The site on ribosome-binding factor A from Candidatus Stercoripulliclostridium posed a problem of mixed chemistry. Acidic side chains lay scattered among exposed backbone groups and nonpolar patches, across loops, strands and helices. A binder covering such a surface has to shield the greasy parts from water while compensating the polar groups it buries. The binder here was an antibody Fv, altered in rounds that were each compared with the baseline, the best design up to that point. All structures and all changes in binding came from computation, with nothing measured.

The target sequence was: MKIERVNSEIRKELMELITLEVKDPRVHDCEMLSIMRAETTGDLKYCKVYVSVMGSPDPAGVISGLNAASGYLRNELFARLKIRAVPELIFVLDDSIEYGLKIDRILKELNKDEKK

The starting Fv, numbered sequentially along each chain rather than by an antibody convention, was: VH: EVQLQESGPSLVKPSQTLSLTCSVTGDSVTSRSWSWIRKFPGNKLEYMGYIAKDGSARYHPSLKSRISITRDTSKNQYYLQLNSVTTEDTATYYCARGASSYWGQGTSVTVSS VL: DIVLTQSPATLSVTPGDSVSLSCRASQSVYIYLHWYQQKSHESPRLLIKYAAVRESGIPSRFSGSGSGTDFTLSINSVETEDFGMYFCQQAFTFPATFGGGTKLEIK

Backbone model:
């Protein structure tokens, strides 16, 4: 399986897993959490997962909570992905301002509809 | 639209407990985190703590031994309780939503004999 | 706690001038830096969130830039309603902290 496909599958499956399986209240105490990209090393040992967090009182705590769950999330990925090894997951904040602006537009639209 | 309004005493004696209420309209106290912030004389702002969606609270470390933030979901209100106040707690107290996108009007509290 | 240092403490200008306000963080706060305006007898109002995103309803003469440790709020062509206090806030790690403020006053 090519690295690009591994990254795509990890990104896709992780978003569902974080939503449904991670219990840390810091992770869910936000308005928006998005996986922006996943970068797996060529030897398939590590995957850096870039996360955008909006509307959290503690974005640093969100990242800490995700990394605390990384072993669990890795095991769940193994059950979902048909590859020989699932890389170790390292969650980091994405500092891309372009994605922040896109997410802010989505949040504005949701708040506008909520007030109708 | 979201509105927050603080209420409570304007004068509290040293060593007593300061109790404030934030009344929320236009949003639910369970849908977001809600915070207390105070502004001291001289324009210094301090983030005191917040109550999360699940009802758990987090506090500024310097206040942890004497602060409590709670809520009443049926009244759509959340509360600040600050024990053992001193004159150093004289400030304008604000309630605020989430990452401070909406602020109440503020209520001035003086701690004096 | 993350310390935010705002400069200058006071900025005296004539309406129509353009100004820049500085906020420096003691460590990286990524993009989690917000700017507030507080006029006399009013509550703080959010101007700029996430370093550079203008809040809905805020005039386009306000803009923010920076990431990490160095942040700037710019006001192009100051209007009379802009005079007051300006605070930066980091919301990267709990507890959130505020800068000491910059007073924008009429010359």

The first round made the light-chain substitution Y50->L in CDR-L2. The tyrosine lay against target M54 and formed a hydrogen bond with the backbone of target G55. Predicted affinity fell, and the starting design remained the baseline. Leucine kept the methionine contact but had no polar group to offer the backbone, which suggested that nonpolar contact alone was not enough here.

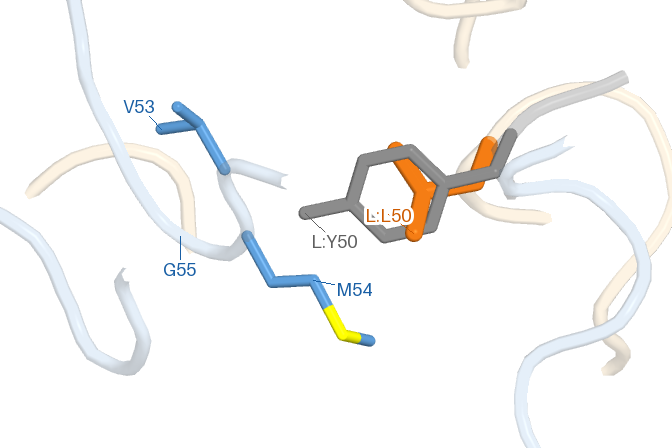
Light-chain Y50->L is shown beside target V53, M54 and G55, with the old side chain in gray, the new one in orange and target residues in blue. Each close-up shows one of several predicted models, with close polar atoms joined by dashes; the description keeps to bonds found in a majority of the models.

The second round combined heavy-chain R32->G + light-chain Y32->V. The arginine, in CDR-H1, formed salt bridges with target E31 and E114, while the tyrosine, in CDR-L1, hydrogen-bonded to the backbone of target V53 and rested on target P59 and L93. The pair was inferior by the score and was dropped. Glycine made no lasting contact, and the short valine only grazed the proline and leucine. Either loss could have accounted for the result.

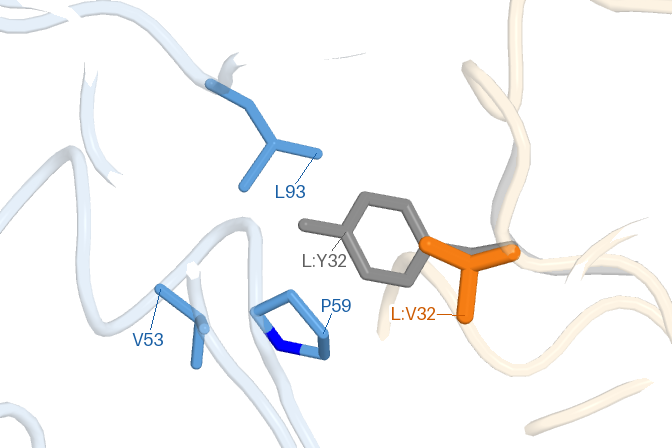
Light-chain Y32->V is shown with target V53, P59 and L93.

Heavy-chain R58->N, in the third round, replaced a CDR-H2 arginine that was paired with target D58 in a salt bridge. The substitution was predicted to destabilize the complex severely and was not kept. The variant could not be placed on the target with confidence, so its contacts were unknown. Asparagine is shorter and uncharged, and the loss of a partner for the aspartate was the likely cause.

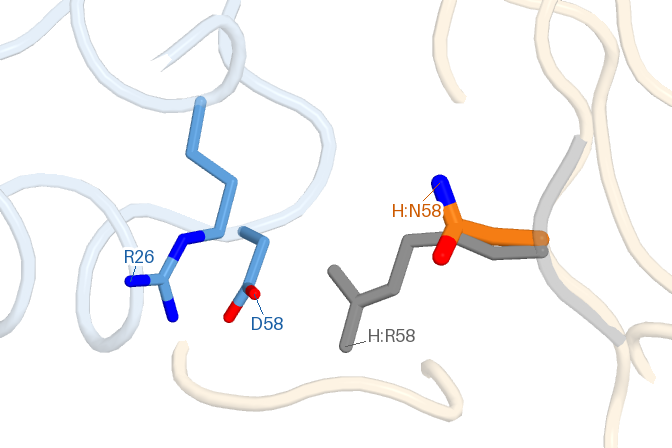
Heavy-chain R58->N is overlaid on the baseline pose near target R26 and D58.

The fourth round changed neighbors in the same loop, heavy-chain K53->S + D54->N. The lysine hydrogen-bonded to the backbone of target H28 and C30 and lay along target D29, whereas the aspartate merely brushed target P25. Together the substitutions were expected to hurt, and the baseline stood. Serine lost the hydrogen bonds and hardly reached D29, while asparagine stayed marginal to P25. The shortened side chain at position 53 was the more plausible cause, although the two changes were not separated.

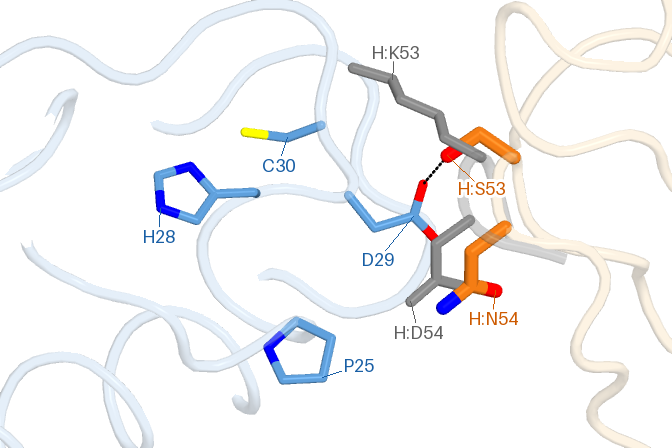
Heavy-chain K53->S + D54->N is shown with target P25, H28, D29 and C30.

In the fifth round, heavy-chain K53->R altered only that lysine, with its bonds to the target H28 and C30 backbone and its contact with D29. Predicted affinity was essentially unchanged, so lysine stayed. Arginine preserved the backbone hydrogen bonds, though not the packing against D29. Both residues carry a positive hydrogen-bond donor on a long tether, which appeared to be what this target loop required.

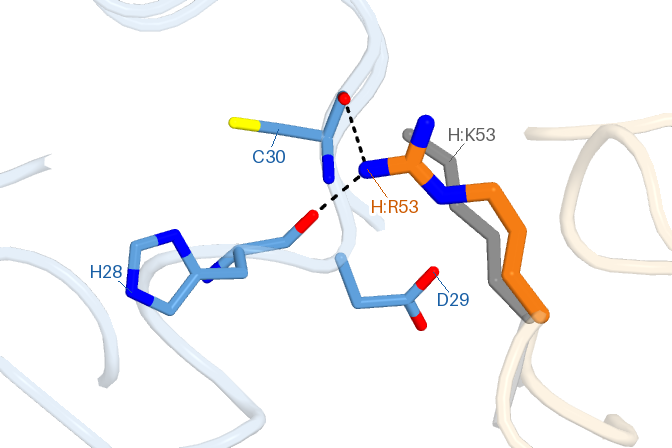
Heavy-chain K53->R is shown with target H28, D29 and C30.

The sixth round returned to the tyrosine that touched target M54 and bonded to G55, with light-chain Y50->H. This variant was far inferior by the score and was discarded. No reliable placement emerged, leaving no contacts to interpret. Histidine is aromatic and can form hydrogen bonds, but it is shorter and more polar than tyrosine. Like leucine, it may have been unable to cover the methionine and reach the backbone at once.

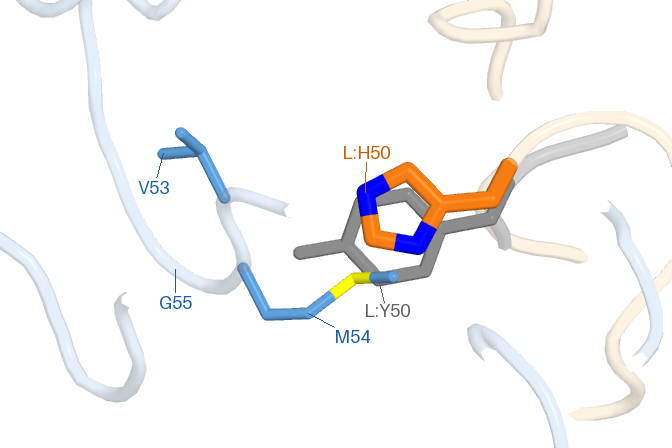
Light-chain Y50->H is overlaid on the baseline pose near target V53, M54 and G55.

Light-chain I31->F followed in the seventh round, at a CDR-L1 isoleucine that made only glancing contact with target D95. The substitution was predicted to stabilize the complex, and it entered the baseline. Phenylalanine settled against target D95 and Y99. Its longer, flat side chain probably bridged a gap that isoleucine had left open, burying more surface at the start of the target helix.

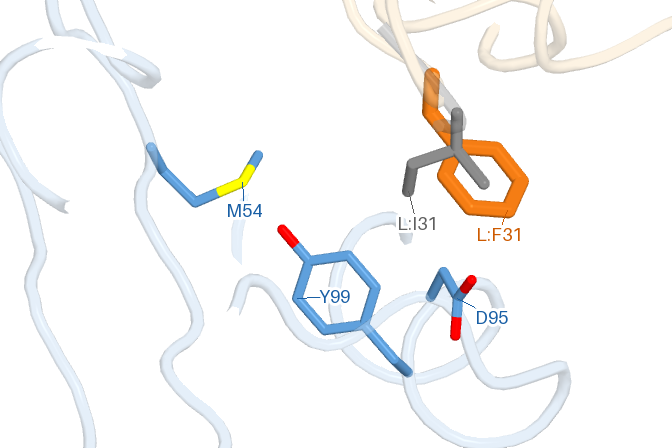
Light-chain I31->F is shown with target M54, D95 and Y99.

The eighth round moved next door with light-chain Y30->I, replacing a tyrosine that lay across target L93 and D95. It was expected to hurt binding and was set aside. Isoleucine still touched both residues, and light-chain F31 added a contact with target M54, so the contacts alone did not explain the decline. A branched aliphatic group may have covered this patch less fully than a broad ring.

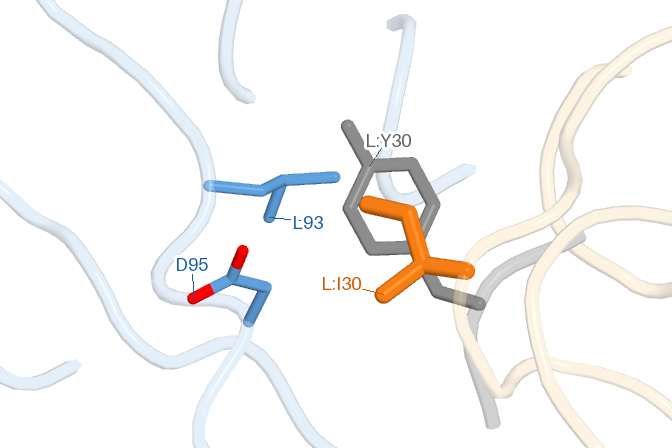
Light-chain Y30->I is shown with target L93 and D95.

In the ninth round, heavy-chain Y102->S replaced a CDR-H3 tyrosine that just skimmed target E114. The variant was about level with the baseline by the score and was not adopted. Serine had no persistent contact with the target, while light-chain F31 again picked up target M54. The ring at this peripheral position apparently contributed little.

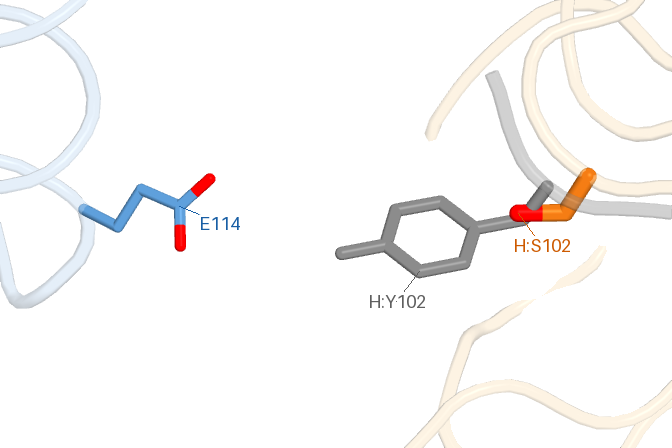
Heavy-chain Y102->S is shown with target E114.

The tenth round made light-chain Y30->G, at the tyrosine covering target L93 and D95. Predicted affinity fell steeply, and tyrosine was retained. Glycine lost L93 and kept only a trace of contact with D95. The penalty exceeded that for isoleucine, consistent with a need for side-chain surface here, and the flexibility of glycine may also have loosened the loop.

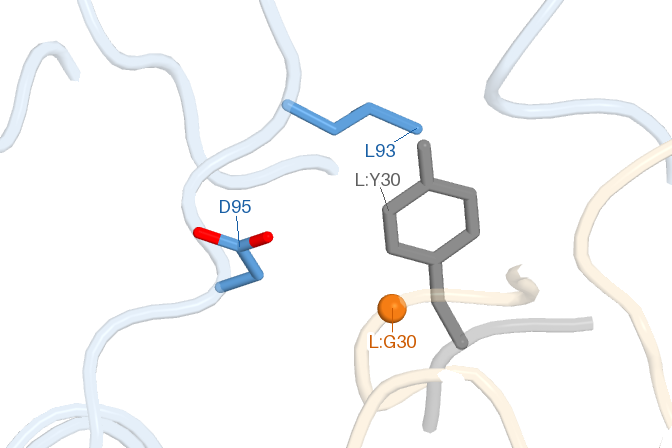
Light-chain Y30->G is shown with target L93 and D95.

Light-chain Y30->W, in the eleventh round, put a larger ring in place of the same tyrosine over target L93 and D95. It was expected neither to help nor to hurt appreciably, and the baseline did not change. Tryptophan maintained both contacts. Elsewhere, light-chain F31 gained target M54, while light-chain Y50 lost a contact it had in the baseline with target I103. The series suggested that an aromatic face suited position 30, with no further return on extra size.

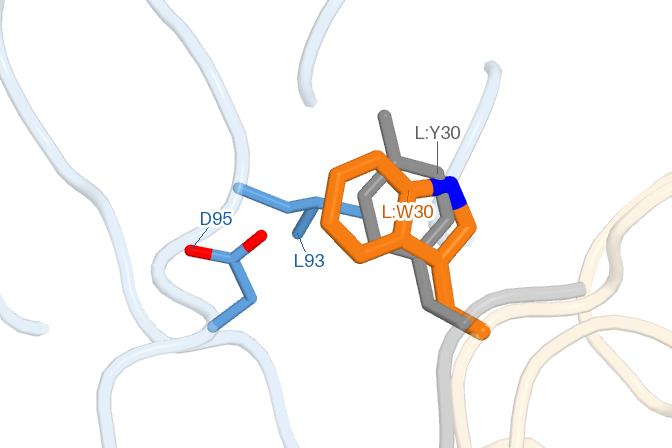
Light-chain Y30->W is shown with target L93 and D95.

The twelfth round introduced light-chain Y50->D. In the current baseline, this tyrosine touched target M54, I103 and L107 and still bonded to the G55 backbone. The substitution was predicted to destabilize the complex and was rejected. Aspartate scarcely met M54, the Fv shifted on the target, and heavy-chain K53 lost its contact with target D29. A short, charged group was probably a poor match for these nonpolar neighbors and, like leucine and histidine, lacked the reach of tyrosine.

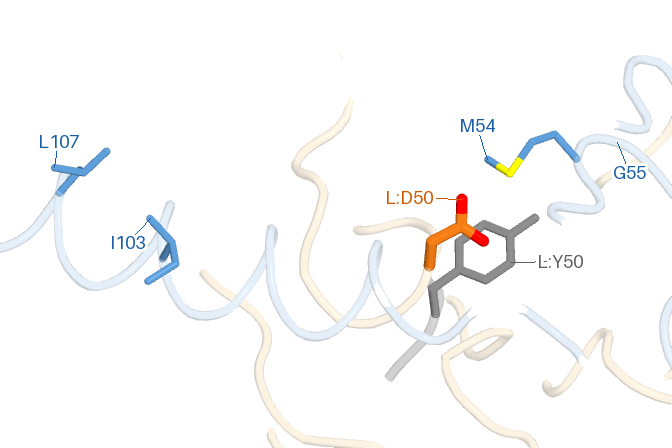
Light-chain Y50->D is shown with target M54, G55, I103 and L107.

The thirteenth round paired heavy-chain Y102->H + light-chain Y32->M. The first tyrosine lay at the fringe of target E114, and the second bonded to the target V53 backbone and leaned on P59. Predicted affinity fell sharply, and neither change was carried forward. Histidine made no regular contact, while methionine touched target P59 and L93 but lacked the hydrogen bond. Since serine had been tolerated at heavy-chain 102, suspicion fell on the loss of light-chain Y32, although that change was never made alone.

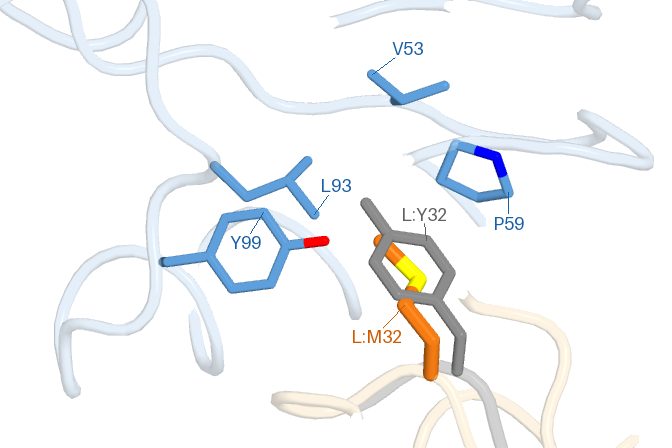
Light-chain Y32->M is shown with target V53, P59, L93 and Y99.

In the fourteenth round, light-chain E55->A replaced a CDR-L2 glutamate that had no sustained contact with the target. The result was much inferior by the score, and glutamate stayed. The variant could not be confidently positioned, and the baseline contacts offered no explanation. An indirect role in supporting the antibody's own loops was possible but unproven.

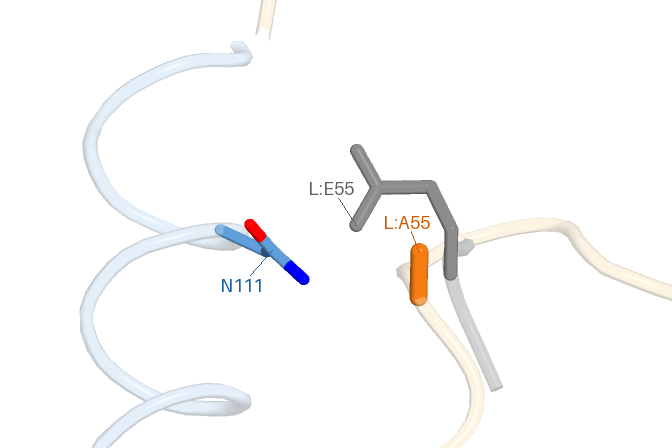
Light-chain E55->A is overlaid on the baseline pose near target N111.

The fifteenth round made heavy-chain R32->K, at an arginine whose salt bridge in this baseline was with target E31. Predicted affinity rose, and the variant became the baseline. Lysine formed a salt bridge with target E114 instead, and light-chain F31 gained a contact with target G100. Because the charge was conserved, the benefit may have come from a better fit of the slimmer side chain between the glutamates, though the exchange of partners did not itself explain it.

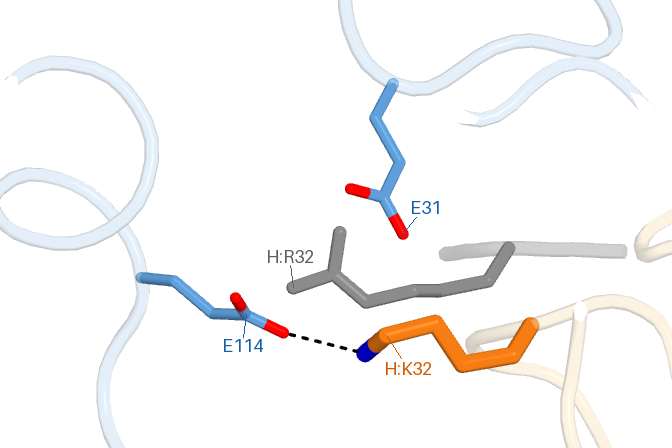
Heavy-chain R32->K is shown with target E31 and E114.

The sixteenth round altered CDR-L3 with light-chain F92->W + F94->D. F92 touched target A60 and L93 and made a backbone-to-backbone hydrogen bond with A60, while F94 lay against target D58 and bonded to it through its own backbone. The combination was expected to hurt and was not retained. These contacts survived, and tryptophan added target P59, but light-chain F31 lost target G100 and heavy-chain D27 came close to the like-charged target E114. The new aspartate also sat against target D58. Repulsion was a reasonable inference, but the bulkier tryptophan could have shared the blame.

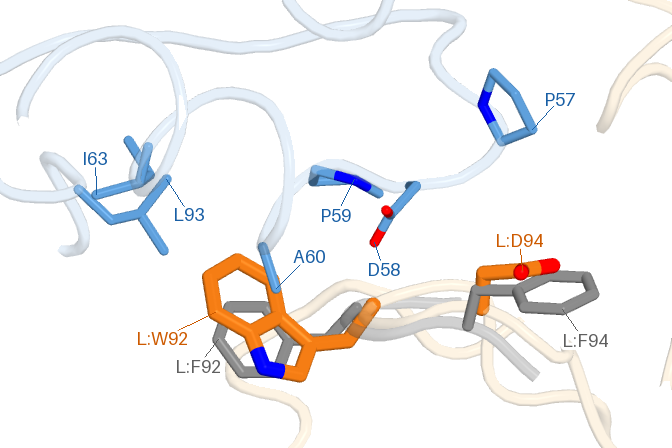
Light-chain F92->W + F94->D is shown with target P57, D58, P59, A60 and L93.

The seventeenth round joined heavy-chain R58->K + G98->H. The arginine held the salt bridge to target D58, and the glycine, in CDR-H3, had no stable contact. This variant was superior by the score and became the baseline. Lysine kept the salt bridge, while histidine hydrogen-bonded to the backbone of target S56 and nestled against S56 and P57. Heavy-chain Y50 also gained a hydrogen bond to target D29. Filling vacant space while preserving the charge plausibly explained the gain, but neither substitution could be credited alone.

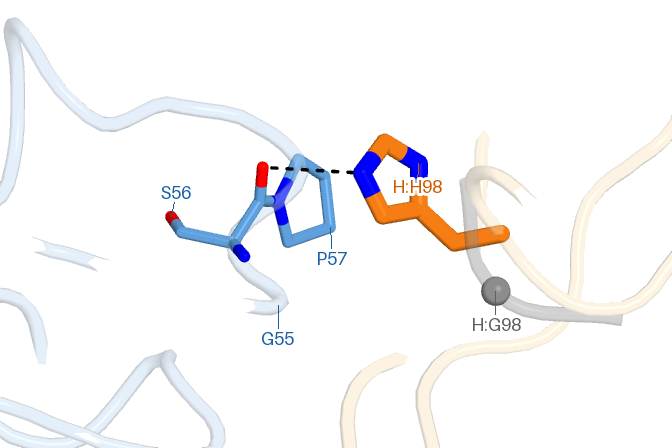
Heavy-chain G98->H is shown with target G55, S56 and P57.

The best design overall thus carried light-chain I31->F with heavy-chain R32->K + R58->K + G98->H. It was far superior to the start by the score, and its interface was predicted with confidence.

Its sequence was: VH: EVQLQESGPSLVKPSQTLSLTCSVTGDSVTSKSWSWIRKFPGNKLEYMGYIAKDGSAKYHPSLKSRISITRDTSKNQYYLQLNSVTTEDTATYYCARHASSYWGQGTSVTVSS VL: DIVLTQSPATLSVTPGDSVSLSCRASQSVYFYLHWYQQKSHESPRLLIKYAAVRESGIPSRFSGSGSGTDFTLSINSVETEDFGMYFCQQAFTFPATFGGGTKLEIK

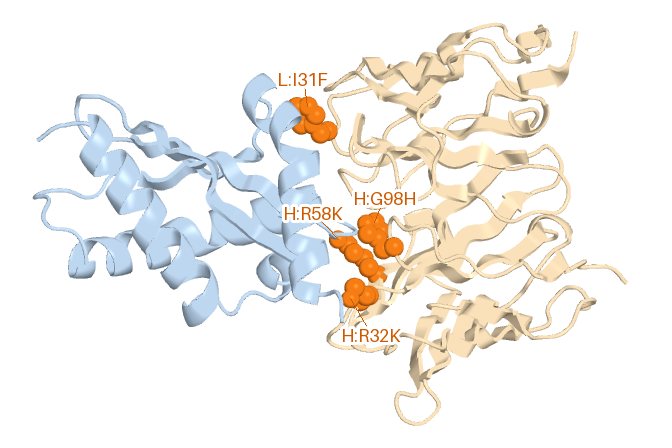
The whole final complex is shown with the target in pale blue, the binder in pale orange and the side chains that differ from the start as orange spheres.

The predictions favored a division of labor between the chains. On the heavy chain, they favored long, positive side chains: lysine at 32 near target E31 and E114, lysine or arginine at 53 for the backbone around target C30, and a cation at 58 for target D58. Histidine at heavy-chain 98, against target S56 and P57, was favored in company with K58. On the light chain, they favored aromatic residues: tyrosine or tryptophan at 30 over target L93 and D95, phenylalanine at 31 against target Y99, and tyrosines at 32 and 50, which combined nonpolar contact with hydrogen bonds to the target V53 and G55 backbone. The phenylalanines at light-chain 92 and 94 were best left in place, as was light-chain E55, for reasons that remained unclear. The changes to avoid were shrinking the light-chain rings, giving up those tyrosine hydroxyls, neutralizing the heavy-chain cations and, more tentatively, setting a carboxylate against target D58.